A histidine on a short helical stretch of the Limosilactobacillus dUTPase sat at the centre of this binding site, flanked by a glutamine and a valine. An 81-residue minibinder met that surface with an N-terminal loop and two helices.

The target sequence was: MLDITKLLQSSISFDRQMTEQKDILLGPEARQINAMTTLDIELGKLYQLSHWNEVWHDQETENLTELTRQFVRVIFWLLLFSAQKQWTHLVVMTPADYEHIKQLPPQSKVADQDKLYLSIKNFLYGAYFEHRQADFKHAWHLLLKLGLVDLKLDDQKIMTSFAEWQAALLKK

The starting binder was: DDDDVYDFEGESPELLKEILMAQAQVYQYLGTSKENAKKRKANINNMKSALAELKKKDPEEYEKFMKNLKEDDPELYKELQ

Backbone model:
Amino acid sequence: MLDITKLLQSSISFDRQMTEQKDILLGPEARQINAMTTLDIELGKLYQLSHWNEVWHDQETENLTELTRQFVRVIFWLLLFSAQKQWTHLVVMTPADYEHIKQLPPQSKVADQDKLYLSIKNFLYGAYFEHRQADFKHAWHLLLKLGLVDLKLDDQKIMTSFAEWQAALLKK
Amino acid sequence: DDDDVYDFEGESPELLKEILMAQAQVYQYLGTSKENAKKRKANINNMKSALAELKKKDPEEYEKFMKNLKEDDPELYKELQ
Repeated sequence: MLDITKLLQSSISFDRQMTEQKDILLGPEARQINAMTTLDIELGKLYQLSHWNEVWHDQETENLTELTRQFVRVIFWLLLFSAQKQWTHLVVMTPADYEHIKQLPPQSKVADQDKLYLSIKNFLYGAYFEHRQADFKHAWHLLLKLGLVDLKLDDQKIMTSFAEWQAALLKK
Repeated sequence: DDDDVYDFEGESPELLKEILMAQAQVYQYLGTSKENAKKRKANINNMKSALAELKKKDPEEYEKFMKNLKEDDPELYKELQ
């Protein structure tokens, strides 16, 4: 199981350290806008690495290591946004809730995969522009499903890659 | 103001404990800066709502949480009084 509380704790600690080291002068609203914008961009990069939307090309082999590293960036920005918005109650979950997500059926058709991607974006926009907490929670659950079920990413490798990424950035 | 209201009444004691731990981390993250004063207050109000529900559903776990909080973050403990 992903340790969501630990990932959240690491994300806010990392942001504080980077803010101090770089003398970042963004106010609270600018930080929220930046986090959502960066989350949106990183989610697009994740889907690009899946190659699922590339209907004009032969199937390409997925690189699980690259997908894992990119998924780490996506969840970092989502978890950081949740802390900046005081919405962390929407991202924590019980082991039972987590296991329920892992039991969901994978999407295998391009149209359904594209719809899942667009649905995550739609819920993120409902959360940001319409201030809907339920939309943010849905986006988070769909993102976890995308990573753990549809992309078949490994929980332990996600945890390891998350820690390695933050350690590498803090060095320089 | 713009955010909808969240109802903790449906949440299990197990989930409420995880929620409160995360909210305590957010309290530390926001710190005492004046620019975060509104966010700090919103976080405290969320914690008070979650604590009220935990106390109702599992008073033993409520007492454990408050005891540990008093040791780990006395300022937050005071603000939740």

All structures and effects on binding here were computed, so they are plausible estimates and not measurements. Each step tested one binder substitution against the baseline, the best design up to that point.

The predicted effect of K39L on affinity was beneficial. In binder helix 2, lysine had rested against target P28 and Q86 and hydrogen-bonded to the backbone of Q84. Leucine kept the packing without the bond, while binder Y29 drew away from target A83 and Q84. A compact nonpolar side chain probably suited the proline ring better than a flexible, charged one. K39L entered the baseline.

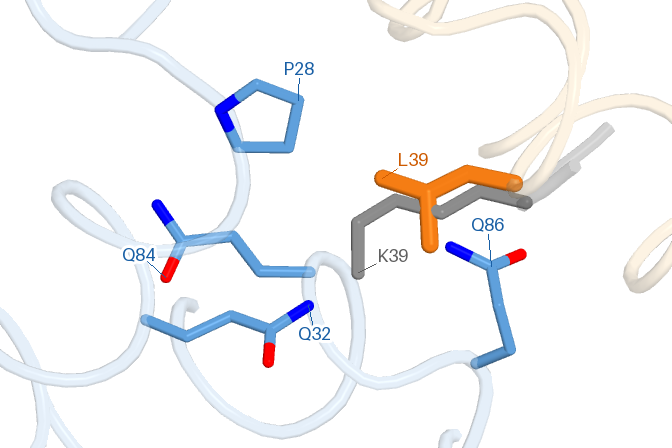
K39L is shown beside target P28, Q32, Q84 and Q86, with the old side chain in gray, the new one in orange and target residues in blue. In every panel, a dashed line is a polar contact in that particular model; the text follows the consensus of the predictions, so the two can differ.

Given E18T, binding was expected to diminish. Glutamate in binder helix 1 had touched target V92 and hydrogen-bonded to T5. Threonine retained only the valine contact, perhaps because it was too short to reach further. The baseline kept E18.

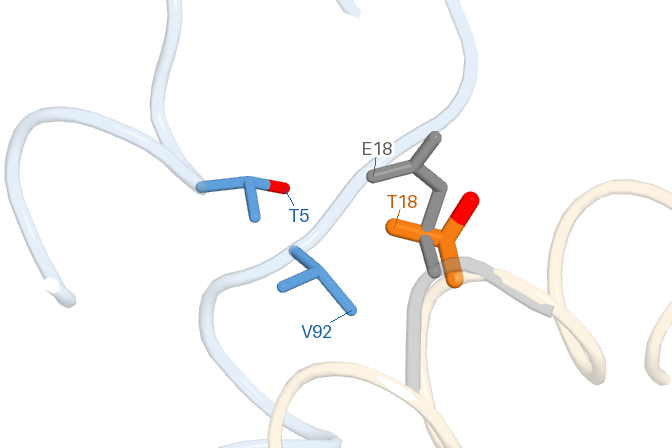
E18T is shown with target T5 and V92.

In the next step, N46Q held predicted binding about steady. Both amides, projecting from binder helix 2, bonded to the backbone of target Q86. Glutamine added a hydrogen bond to target H89, the central histidine, and binder N43 gained one to Q86. Such bonds often do little more than replace bonds to water, which may explain the lack of benefit. The substitution was not adopted.

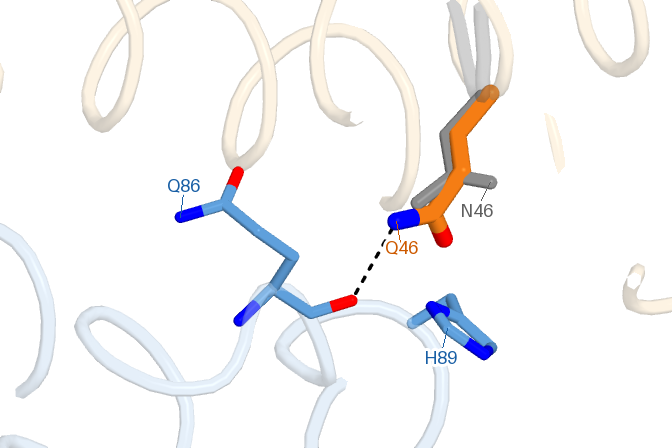
N46Q is shown with target Q86 and H89.

Modeling suggested that, upon Y6D, the binder lost a great deal of affinity. Tyrosine in the N-terminal loop had lain against target H89 and L90. Aspartate traded that packing for hydrogen bonds to H89 and Q133, and binder I19 and L39 lost touch with target V92 and Q86, respectively. Polar bonds apparently could not make up for the broad surface of the tyrosine, and Y6 stayed.

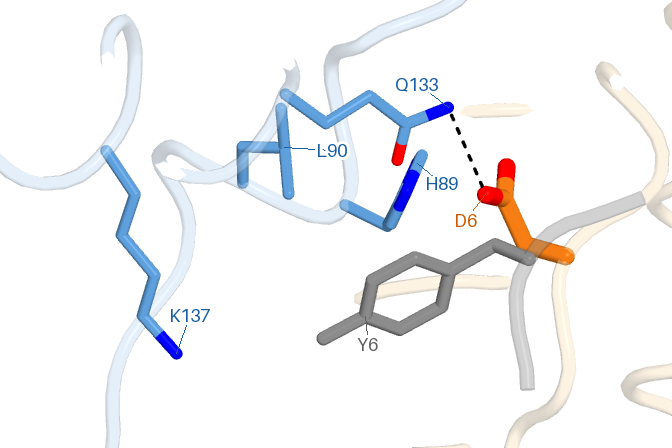
Y6D is shown with target H89, L90, Q133 and K137.

In the E18F variant, predicted recognition of the target was poorer than in the baseline. Phenylalanine still met target V92 but could not hydrogen-bond to T5. At target Q86, binder N43 gained a bond and L39 lost its contact. Nonpolar bulk seemed a poor replacement for a long, charged side chain, even beside a valine, and the variant was set aside.

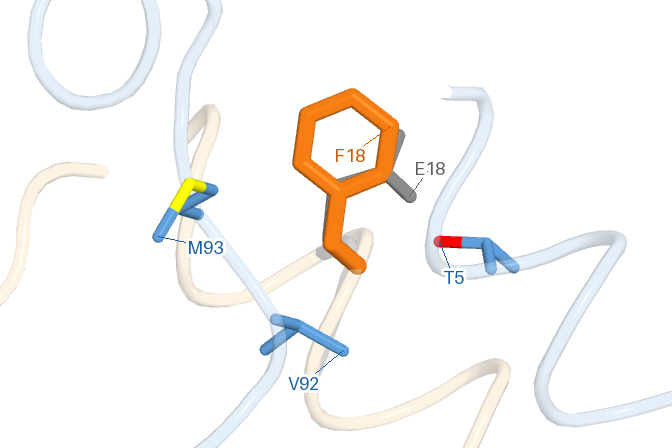
E18F is shown with target T5, V92 and M93.

The modeled grip of the N36H variant loosened. Asparagine in binder helix 2 had only grazed target P28, whereas histidine settled against it. This closer contact did not explain the decline. The baseline was unchanged.

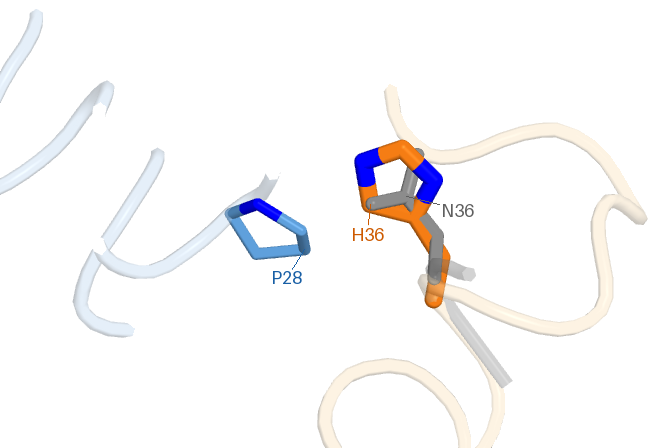
N36H is shown with target P28.

The computed effect of Y6F on affinity was detrimental. Without its hydroxyl, the ring remained on target H89 but exchanged L90 for Q133. Binder I19 again left target V92, although binder M21, Y29 and L39 made new contacts. Both replacements at position 6 had thus cost the same L90 and V92 contacts, suggesting that the whole tyrosine helped seat the loop and the neighboring helix. Y6 was retained.

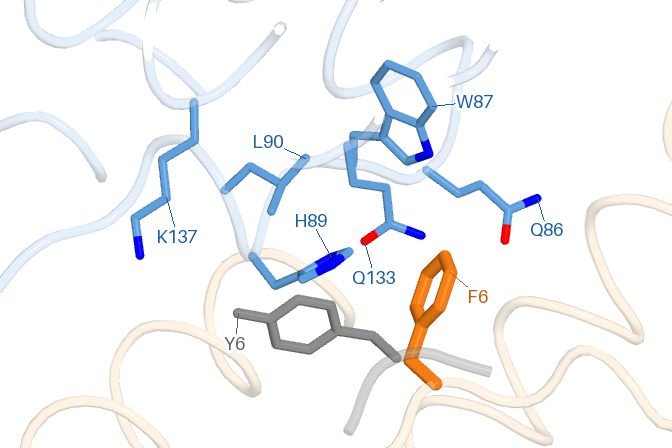
Y6F is shown among target residues including H89, L90 and Q133.

Given E35D, expected binding was essentially unaltered. Either acid in binder helix 2 lay against target P28, so this contact appeared to tolerate the loss of a methylene group. The baseline kept E35.

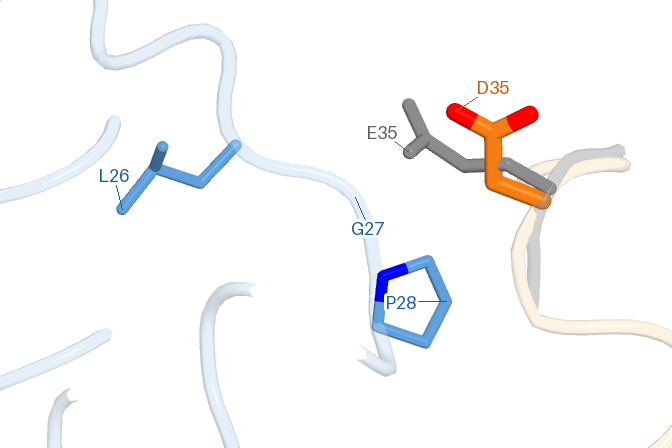
E35D is shown with target L26, G27 and P28.

A22E sharply lowered predicted binding. Alanine in binder helix 1 had made only glancing contact with target L8, T88 and V92. Glutamate pressed against T5 and V92, and the binder shifted on the target. Binder E11 gained a salt bridge to target K137, among other new contacts, but binder E18, I19 and Q25 parted from target T5, H89 and Q9, respectively. The largely nonpolar space around the alanine probably could not accommodate a bigger, charged group. A22 stayed.

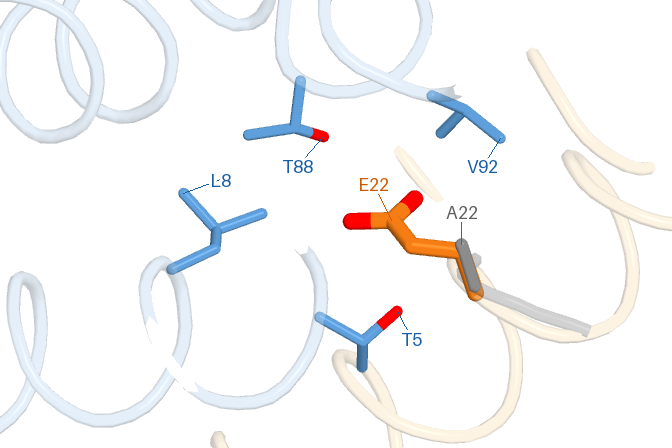
A22E is shown with target T5, L8, T88 and V92, with the old binder laid onto the new pose.

Upon Q28R, modeling suggested that the binder roughly retained its affinity. This helix 1 residue bonded to target R16 through its own backbone, an interaction that either side chain allowed. Binder Y6 also picked up a contact with target Q133, to no evident advantage. The substitution was not carried forward.

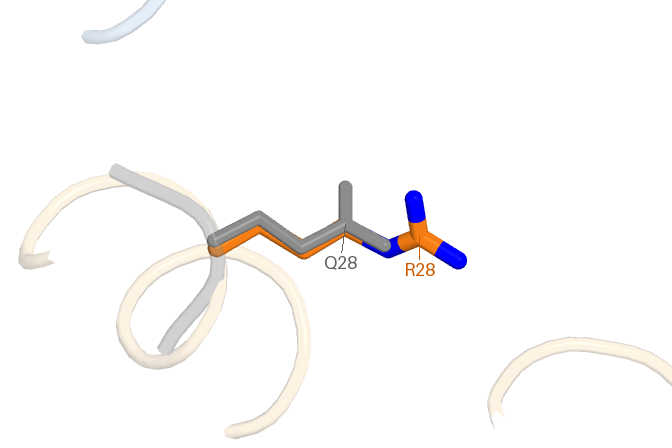
Q28R is shown with no target residue near enough to be drawn.

In the I19T variant, computed recognition fell below that of the baseline. Isoleucine in binder helix 1 had spanned target H89 and V92, but the smaller, more polar threonine reached only H89. Binder L39 also lost target Q86, while binder D4 gained contacts with target R132 and Q133. The lost nonpolar packing likely outweighed those gains, and I19 was kept.

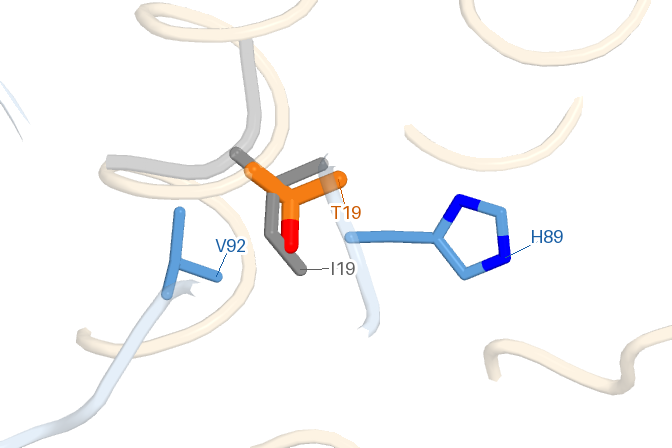
I19T is shown with target H89 and V92.

The grip of the N36Y variant was predicted to tighten. Tyrosine lay against target P28, which asparagine had merely brushed. Elsewhere, binder D4 gained packing and hydrogen bonds with target Q133, and binder Q28 lost its bond to target R16. Aromatic rings pair well with proline, but histidine had also reached P28 and fared worse, so the benefit may have depended on tyrosine's larger ring or its hydroxyl. N36Y joined K39L in the baseline.

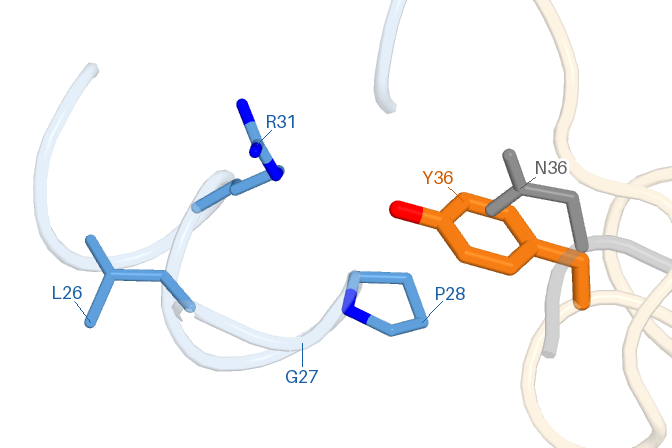
N36Y is shown with target L26, G27, P28 and R31.

The expected effect of D4I on affinity was unfavorable. Aspartate in the binder's N-terminal loop had hydrogen-bonded to both the side chain and the backbone of target Q133, whereas isoleucine scarcely reached that residue. The salt bridge from binder D3 to target K85 also disappeared, as did the contacts of binder Y6 with Q133 and N46 with Q86. A polar residue here plausibly helped hold the loop in place. D4 remained.

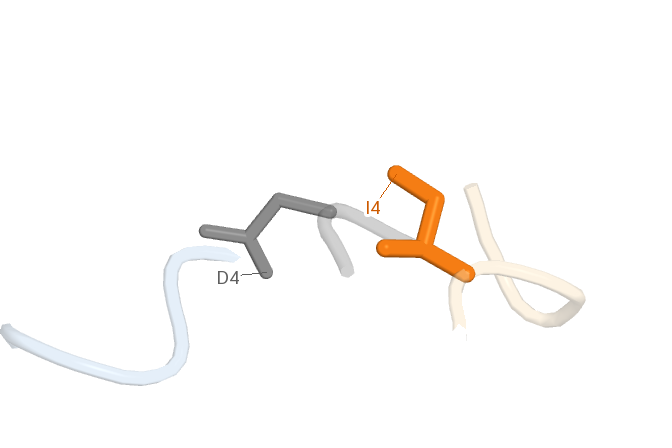
D4I is shown with the old binder laid onto the new pose and no target residue near enough to be drawn.

Given E18R, binding was expected to improve. Arginine kept the contact with target V92 and gave up the bond to T5. Binder E14 and Y29 gained packing against target T94 and Q84, respectively, while binder D4 and N43 each lost a hydrogen bond. The T5 bond was evidently dispensable. What arginine shared with glutamate, and threonine and phenylalanine lacked, was a flexible stem ending in a charge, which may have covered the valine while leaving its tip in water. E18R entered the baseline.

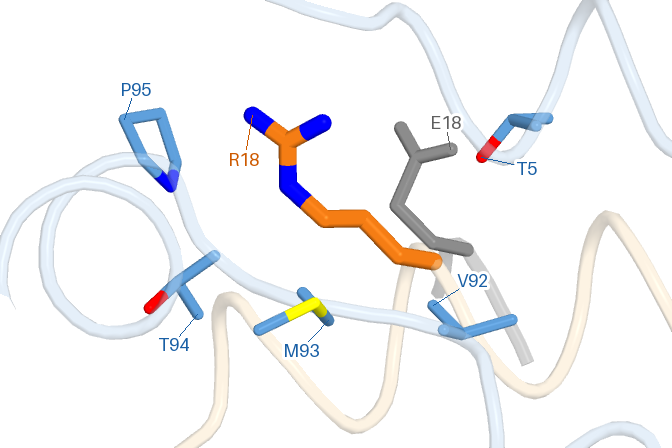
E18R is shown with target T5, V92, M93, T94 and P95.

R18T lowered predicted binding. Threonine still touched target V92, but the packing just gained by binder E14 and Y29 was lost, and new hydrogen bonds from binder Q25 and N43 did not appear to compensate. Threonine had now trailed both glutamate and arginine, consistent with a preference for a long, charged side chain. R18 was retained.

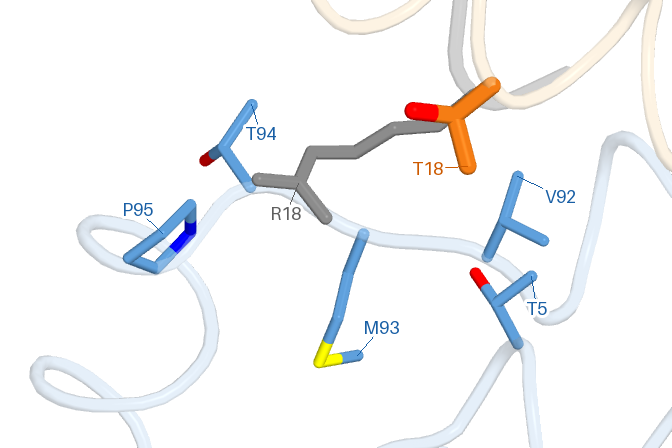
R18T is shown with target T5, V92, M93, T94 and P95.

The best design overall combined K39L, N36Y and E18R. It was predicted to bind far better than the starting binder, and its interface was modeled with confidence.

Its sequence was: DDDDVYDFEGESPELLKRILMAQAQVYQYLGTSKEYAKLRKANINNMKSALAELKKKDPEEYEKFMKNLKEDDPELYKELQ

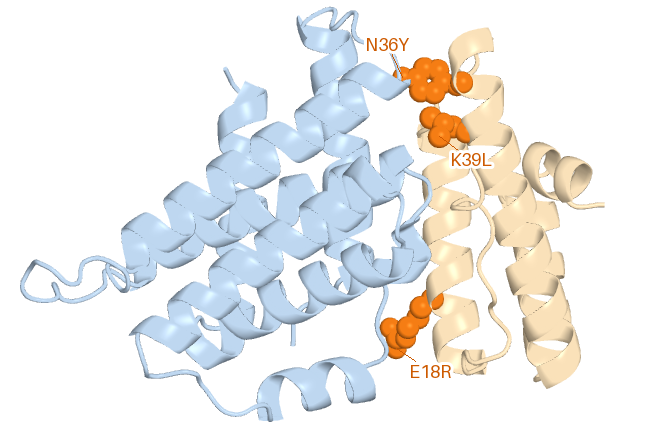
The whole final complex is shown with the target in pale blue, the binder in pale orange and the side chains of R18, Y36 and L39 as orange spheres.

The predictions favored a binder that covered target H89, L90 and V92 with aromatic and aliphatic side chains. Tyrosine at binder position 6 and isoleucine at 19 were preferred, alongside the untested F8 and L15. Nearby, position 22 did better with a small alanine, and position 18 with a long, charged residue, arginine above all. Around target P28, the favored binder residues were leucine at 39 and tyrosine at 36, which in the final complex also hydrogen-bonded to target R31. Aspartate was preferred at position 4, although its bonds to target Q133 came and went between models. Positions 28, 35 and 46 tolerated the polar alternatives tried.

The predictions weighed most heavily against an acid at binder position 6 or 22. They also disfavored isoleucine at 4, phenylalanine at 6 or 18, threonine at 18 or 19, and histidine at 36. Extra hydrogen bonds alone brought no reliable gain in predicted affinity, particularly when they came at the expense of packing around target H89 and V92.